Student: The target is a MerR family transcriptional regulator from Burkholderiales: MSTHFYTPPDVLEAQALSLEELARACRMDSHWVIERVSTGILQCDAGCDAQNLSAHTSWRFSTHTVIRARRIADLERIFDADPQLAALTADLMEEVRQLRKQIKA

The starting antibody Fv has heavy (HC) and light (LC) chains, each numbered sequentially: VH: QVQLQQSGAEVKKPGSSVKVSCKASGGSSRIGSISWVRQAPGQGLEWMGGIMQLFDKENYAQKFQGRVTITADESTSTAYMELSSLRSEDTAVYYCAQIEDKEGYFAYWGKGTLVTVSS VL: SYVLTQPPSASGTPGQRVAISCSGSNSSMGGVSKHWYQQLPGAAPKLLIYSSTNRASGVPDRFSGSNSGTSASLAISRLQSEDEADYYCAAYNKILIIGVFGGGTKVTVL

Modelled complex:
Amino acid sequence: MSTHFYTPPDVLEAQALSLEELARACRMDSHWVIERVSTGILQCDAGCDAQNLSAHTSWRFSTHTVIRARRIADLERIFDADPQLAALTADLMEEVRQLRKQIKA
Amino acid sequence: QVQLQQSGAEVKKPGSSVKVSCKASGGSSRIGSISWVRQAPGQGLEWMGGIMQLFDKENYAQKFQGRVTITADESTSTAYMELSSLRSEDTAVYYCAQIEDKEGYFAYWGKGTLVTVSS
Amino acid sequence: SYVLTQPPSASGTPGQRVAISCSGSNSSMGGVSKHWYQQLPGAAPKLLIYSSTNRASGVPDRFSGSNSGTSASLAISRLQSEDEADYYCAAYNKILIIGVFGGGTKVTVL
Repeated sequence: MSTHFYTPPDVLEAQALSLEELARACRMDSHWVIERVSTGILQCDAGCDAQNLSAHTSWRFSTHTVIRARRIADLERIFDADPQLAALTADLMEEVRQLRKQIKA
Repeated sequence: QVQLQQSGAEVKKPGSSVKVSCKASGGSSRIGSISWVRQAPGQGLEWMGGIMQLFDKENYAQKFQGRVTITADESTSTAYMELSSLRSEDTAVYYCAQIEDKEGYFAYWGKGTLVTVSS
Repeated sequence: SYVLTQPPSASGTPGQRVAISCSGSNSSMGGVSKHWYQQLPGAAPKLLIYSSTNRASGVPDRFSGSNSGTSASLAISRLQSEDEADYYCAAYNKILIIGVFGGGTKVTVL
């Protein structure tokens, strides 16, 4: 369950979301997304040149990141969860989901 | 603004089952936490059960335990309530209602689905 | 199981104040805030008061809510003919996924 900040790959899914689209999907403002990226809770998957992090309009987020971000946002909203705890919980939820799929396979 | 669209009225025979749908649209189009509430003619509101989408966790009022199944499909933003072994006293309007995340009240209501159980 | 008790009816003349009580039993729901809903004939319930005292958007200020212990109250001041409706108190535990409605109070404007 350890996650590291990484440089996004050059190739993304056709369904990659912009900053504003991700914020809307999470029912949060864009500032929320920017802050969570800056603290390493969320990863920017493309368009995030390390030398120009203020160029937010080029940021793109994969489907995996979108699902994870929505879970984090829900945990923060419903339970007043600390952002770090929300991220840990979201990662545990995904690990449980994957383990359950392996059992059914 | 969230809007909850429910499936249309149904006429059912005793002993059969009914499955009512509730689609969330508008705003972020999220199900969130949904409850099902019914109202028989001339009677009060009766909570049947609910589901929290985040954890895929449901719970039911004891009166309906064993006869009601509530599910949700995140990909279509739709919740479902299925009531089995229908009886004439199950004739009612069935509402879905979305729970507000922070304060936990029934914030948005569908218009209701009339289910009539007759022999 | 948890029960919310309301009087079955209440009445007043236009301009009067009507109050509706909602009493809860001591249980896992006992510490949960109460909410109030208005149901006009043929319509779905409409939120009036949430978390015991907060008016929902668009609700006139003549509707007010209060609470004391496990009890809550809805008051309608300056009663008007359009206030004739059924009123329900409700509680919901979002952690346990448990909801309950009171039996409802029919308000009649004489």

Tutor: All structures and binding effects here are inferred by computation rather than observed.

Student: Give me a call on HC Q53E + HC K102R + LC N93D: keep, cut, or indifferent?

Tutor: Keep; predicted binding improves, making this the working design. HC Lys102 has no lasting contact, whereas the arginine's flat end can offer more packing surface, and it rests against target Arg77. HC Met52 also meets target Ile78, and LC Lys94 gains a hydrogen bond to the target's Arg77 backbone. HC 53 and LC 93 make no steady contact before or after, but no single substitution can take the credit.

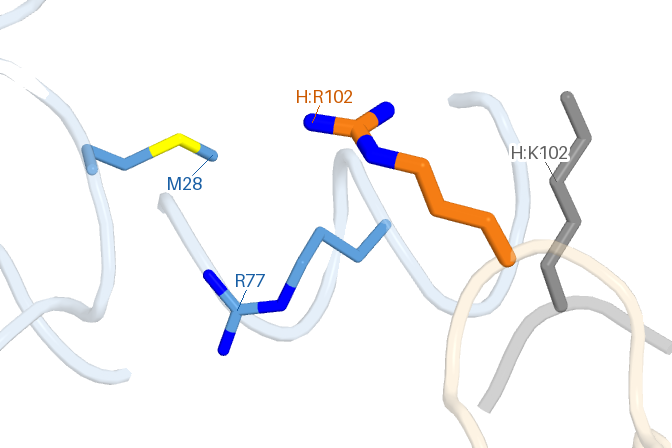
HC K102R near target Met28 and Arg77, with the old side chain gray, the new one orange and target residues blue. Only one of the repeated predictions is pictured each time, with dashes for its possible hydrogen bonds; only those that persist from model to model count as bonds in the text.

Student: What consequence does HC L54K + HC D101I + HC R102W have for binding?

Tutor: Predicted binding becomes much weaker, and no reliable pose emerges. HC Leu54 lies against target Arg71, Asp74, Leu75 and Met93, while HC Asp101 forms salt bridges with target Arg27 and Arg77. Adding positive charge and removing negative charge probably suits this arginine-rich surface poorly.

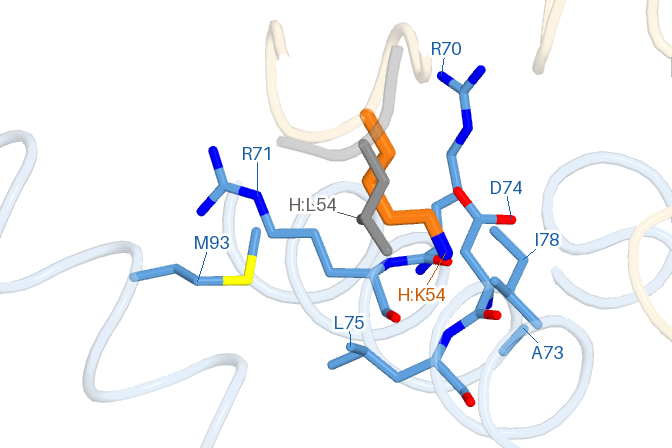
HC L54K, overlaid on the earlier pose, near target Arg71, Asp74, Leu75 and Met93.

Student: Estimate whether HC R30F + LC K94L improves, impairs, or maintains binding.

Tutor: It likely impairs binding severely. The candidate cannot be placed with confidence, so only the old contacts offer clues. HC Arg30 pairs with target Asp74, and LC Lys94 hydrogen-bonds to the backbone of target Arg77 and Ile78. Nonpolar side chains can supply neither interaction.

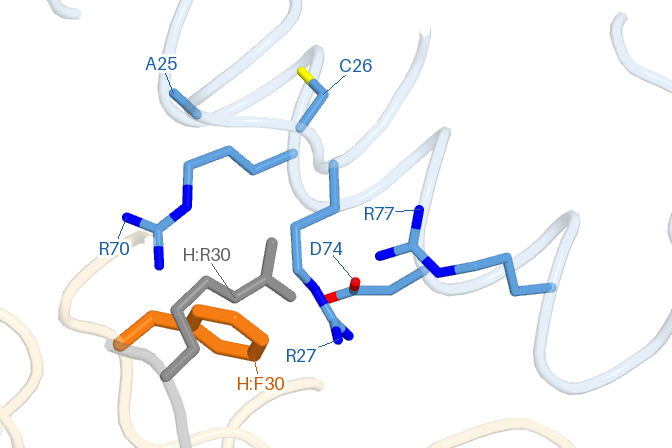
HC R30F near target Arg27, Arg70, Asp74 and Arg77.

Student: Would you keep HC L54V + HC F55V or drop it?

Tutor: Keep it; modelled binding improves, and it becomes the working design. HC Val54 still touches target Arg71, Asp74 and Leu75, while HC Val55 retains target Met93 but gives up Leu75 and Phe79. In return, the backbones of HC Glu53 and Val54 hydrogen-bond to target Arg97, and HC Asp56 forms a salt bridge with it. Smaller side chains may let this loop settle closer to that arginine.

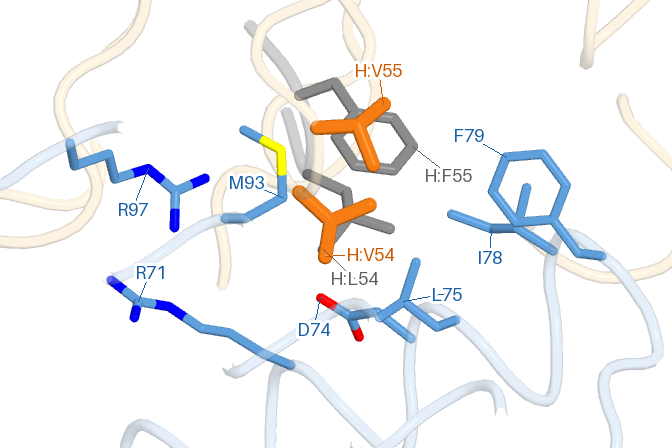
HC L54V + HC F55V near target Leu75, Phe79, Met93 and Arg97.

Student: If I drop HC V55L + HC D56T + HC R102A, would I miss a better binder?

Tutor: No, drop it; predicted binding declines sharply. HC Leu55 reaches target Phe79, but HC Thr56 loses the aspartate's salt bridges to target Arg97 and Arg100, and the loop's backbone bonds to Arg97 disappear. HC Ala102 only grazes target Arg77. The added packing apparently cannot repay these losses.

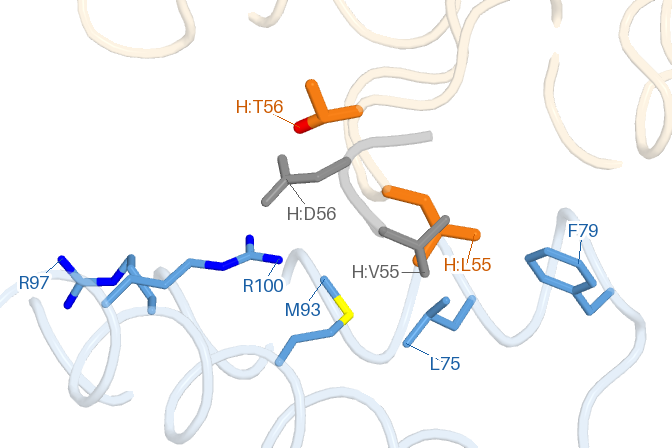
HC V55L + HC D56T near target Phe79, Met93, Arg97 and Arg100.

Student: Your call on HC R30H + HC E100D: keep, cut, or indifferent?

Tutor: Keep; computed binding improves, and both substitutions join the working design. HC Arg30 pairs with target Asp74 but sits near the equally positive target Arg70. Histidine touches and hydrogen-bonds to both, and being mostly neutral, it plausibly eases the repulsion. HC 100 has no steady contact with either side chain, though an indirect contribution remains possible.

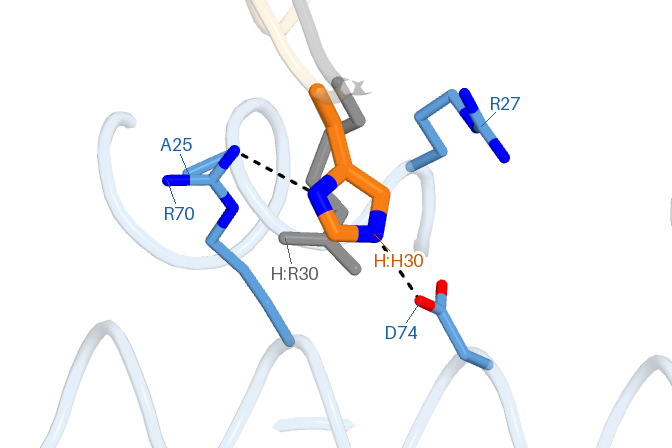
HC R30H near target Arg70 and Asp74.

Student: What does HC H30Y + HC D56Y do to binding?

Tutor: It is predicted to become weaker. HC Tyr30 loses histidine's hydrogen bonds and scarcely reaches target Arg70. HC Tyr56 spreads over target Met93, Val96, Arg97 and Arg100 and hydrogen-bonds to Arg97, but cannot form salt bridges. Broader coverage seems not to make up for the lost polar interactions.

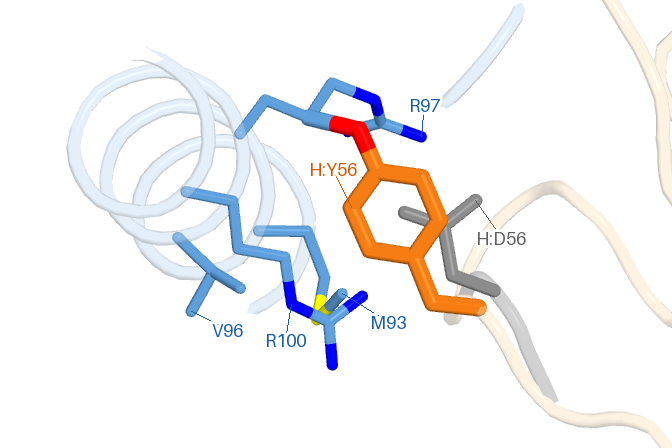
HC D56Y near target Met93, Val96, Arg97 and Arg100.

Student: Would you expect HC S29R + HC S33R to improve, impair, or maintain binding?

Tutor: It likely impairs binding greatly. Both serines only brush the target. HC Arg29 gains a backbone hydrogen bond to target Arg70, and HC Arg33 meets target Ile78, but LC Lys94 loses its bond to the target's Arg77 backbone. The contacts hardly explain so large a decline; extra positive charge facing the target's arginines may.

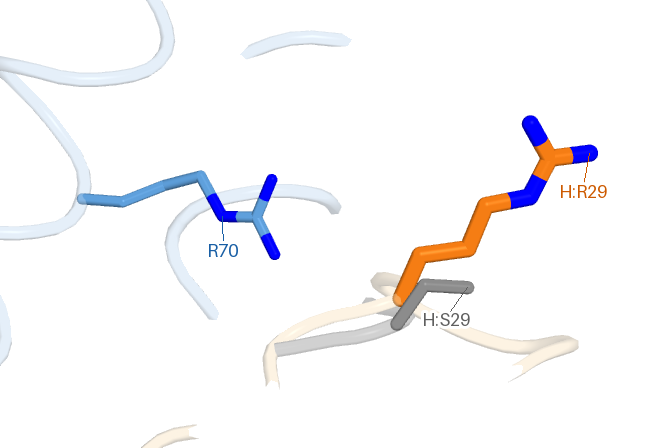
HC S29R near target Arg70.

Student: Keep or drop HC S28N + HC V54P?

Tutor: Drop it; predicted binding suffers badly. HC Asn28 adds a hydrogen bond to the backbone of target Ala25. HC Pro54, however, trades target Arg71 and Leu75 for Ile78 and loses the backbone bond to target Arg97. Proline's constrained ring may distort the loop.

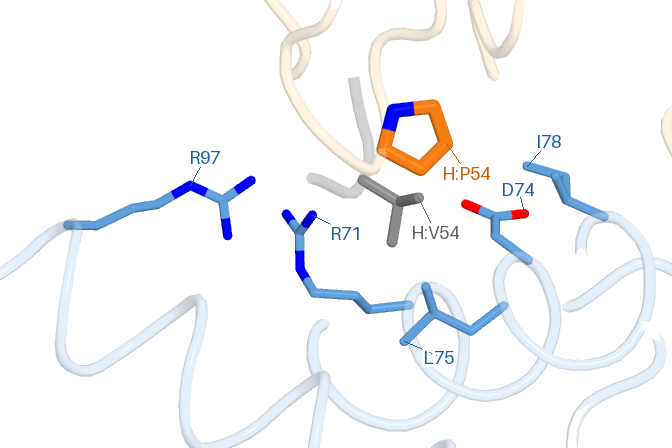
HC V54P near target Arg71, Leu75, Ile78 and Arg97.

Student: Would leaving out HC D101E + HC R102K mean missing a better binder?

Tutor: No; modelled binding declines, although both charges are preserved. HC Glu101 keeps the salt bridge to target Arg77 but loses that to Arg27. HC Lys102 pairs with target Asp80 instead of lying against Arg77. Side-chain length and shape seem to matter alongside charge.

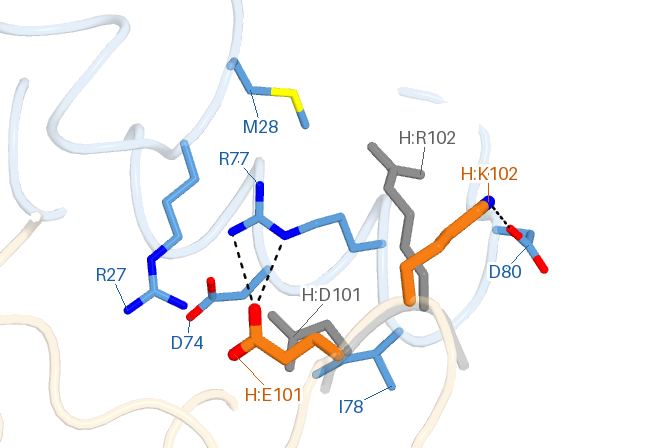
HC D101E + HC R102K near target Arg27, Arg77 and Asp80.

Student: Keep, cut, or indifferent on HC V54S + HC D56M?

Tutor: Cut; predicted binding worsens greatly. HC Ser54 keeps target Leu75 and the backbone bond to Arg97, but no longer packs against target Arg71 or Asp74. HC Met56 lies along target Arg97 and Arg100 without a charge to pair with them. Either loss could matter, and a new salt bridge from HC Glu53 to target Arg71 does not rescue the candidate.

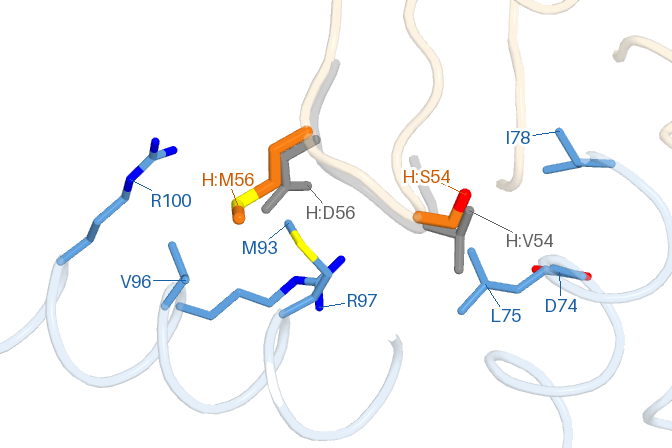
HC V54S + HC D56M near target Leu75, Met93, Arg97 and Arg100.

Student: What consequence does HC D56N + HC D101S have?

Tutor: Computed binding becomes far weaker. HC Asn56 resembles aspartate in shape, yet only skims target Met93 and Arg100. HC Ser101 offers target Arg77 a hydrogen bond in place of salt bridges to Arg27 and Arg77. Together they suggest that polarity is a poor substitute for negative charge here.

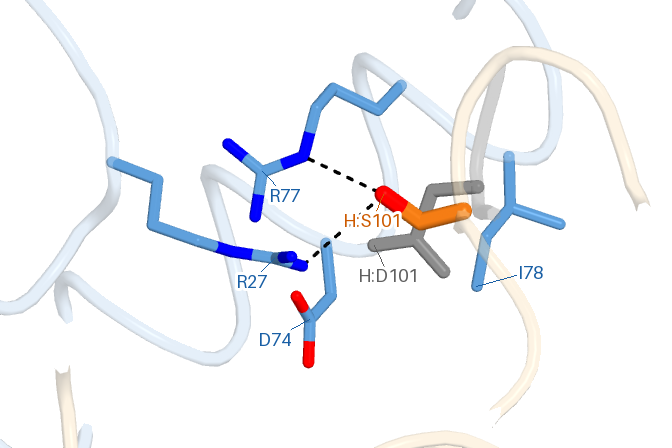
HC D101S near target Arg27, Asp74, Arg77 and Ile78.

Student: Estimate the effect of HC S33G + HC D56V on binding.

Tutor: It likely impairs binding severely. HC Val56 touches target Met93, Arg97 and Arg100, but the salt bridges are gone again. HC Gly33 gives up only a faint contact with target Ile78, so the missing charge is the likelier cause, though glycine could also loosen its loop.

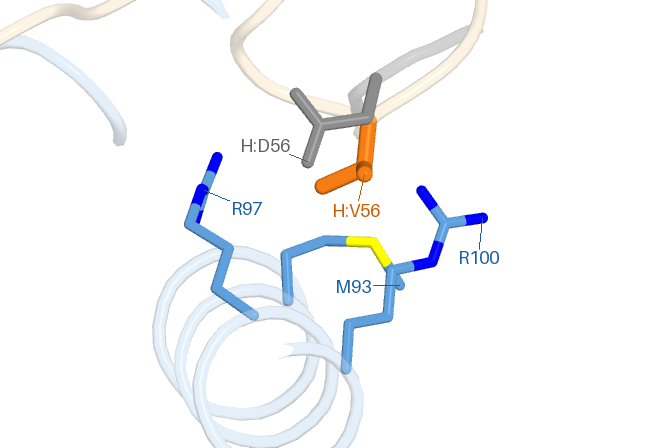
HC D56V near target Met93, Arg97 and Arg100.

Student: Would you keep or drop HC V54A + HC D101E + LC I95F?

Tutor: Drop it; predicted binding suffers heavily. HC Ala54, like serine, loses contact with target Arg71 and Asp74, and HC Glu101 here forms no salt bridge. LC Phe95 covers target Ile78 and Phe79 just as isoleucine does, which points suspicion toward the HC substitutions.

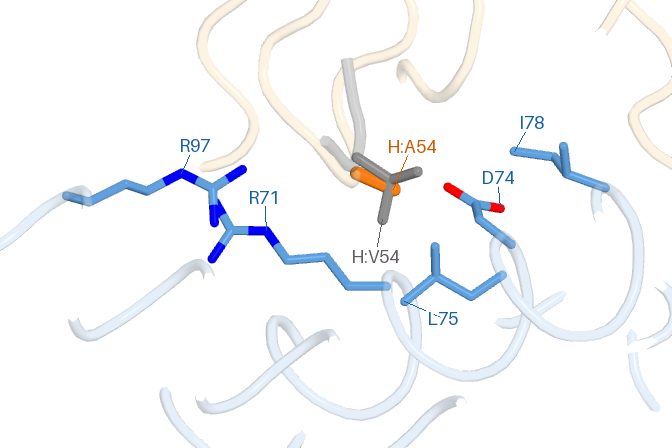
HC V54A near target Arg71, Asp74, Leu75 and Arg97.

Student: Would I miss a better binder by dropping HC D56S + HC R102Q + LC I95D?

Tutor: No; expected binding declines steeply, with no dependable pose to inspect. The candidate removes the HC Asp56 charge and replaces the HC arginine that rests on target Arg77. It also puts a charge where LC Ile95 meets the nonpolar target Ile78 and Phe79. Any of these could contribute.

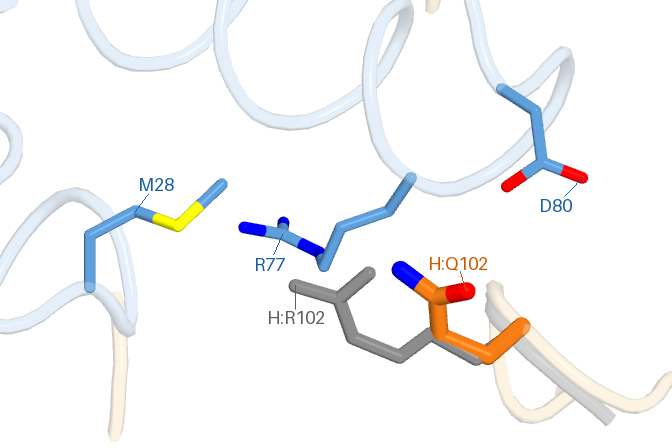
HC R102Q, overlaid on the earlier pose, near target Met28, Arg77 and Asp80.

Student: Give me a call on HC H30F + HC D101S + LC I95L.

Tutor: Cut; predicted binding worsens. HC Phe30 still touches target Arg70 and Asp74, but without histidine's hydrogen bonds. HC Ser101 hydrogen-bonds to target Asp74 while losing the salt bridges to Arg27 and Arg77. LC Leu95 keeps isoleucine's partners, so the polar losses are the more plausible cause.

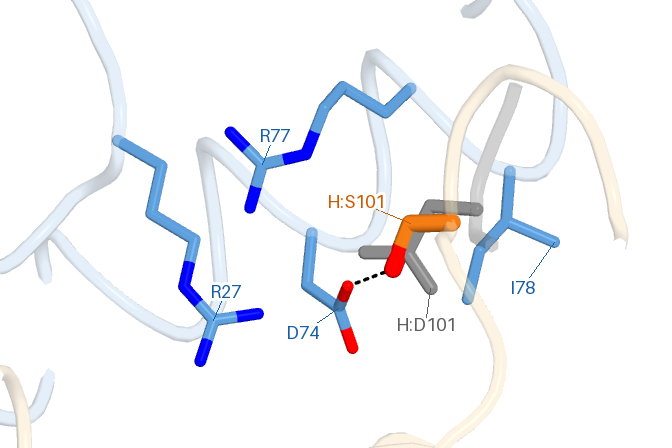
HC D101S beside target Arg27, Asp74 and Arg77.

Student: Which design comes out best overall?

Tutor: The working design carrying HC R30H + Q53E + L54V + F55V + E100D + K102R and LC N93D, which is predicted to bind far better than the start: VH: QVQLQQSGAEVKKPGSSVKVSCKASGGSSHIGSISWVRQAPGQGLEWMGGIMEVVDKENYAQKFQGRVTITADESTSTAYMELSSLRSEDTAVYYCAQIDDREGYFAYWGKGTLVTVSS VL: SYVLTQPPSASGTPGQRVAISCSGSNSSMGGVSKHWYQQLPGAAPKLLIYSSTNRASGVPDRFSGSNSGTSASLAISRLQSEDEADYYCAAYDKILIIGVFGGGTKVTVL

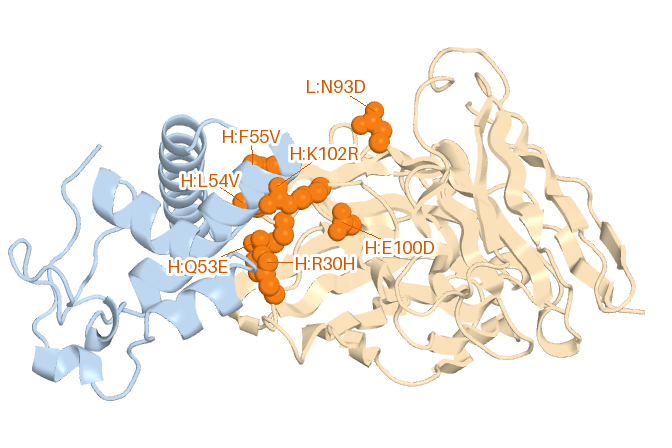
The final complex, with the target pale blue, the binder pale orange and side chains that differ from the start as orange spheres.

Student: So what does this target want from a binder?

Tutor: The predictions favor acidic side chains facing its arginines: HC Asp56 for target Arg97 and Arg100, and HC Asp101 for target Arg27 and Arg77. HC Glu53 and HC Glu74 add salt bridges to target Arg97 and Arg71, respectively. Where target Arg70 and Asp74 sit together, the hydrogen-bonding histidine at HC 30 is favored.

They also favor compact valines at HC 54 and 55, against target Leu75 and Met93, and nonpolar HC Met52 and LC Ile95 over target Ile78 and Phe79. HC Arg102 lies against target Arg77, while LC Lys94 bonds to the nearby target backbone.

They argue against replacing either key aspartate, putting tyrosine or phenylalanine at HC 30, adding arginines at HC 29 and 33, or giving HC 54 a lysine, a proline or something smaller than valine. Since every candidate combines substitutions, each single-position preference remains an inference.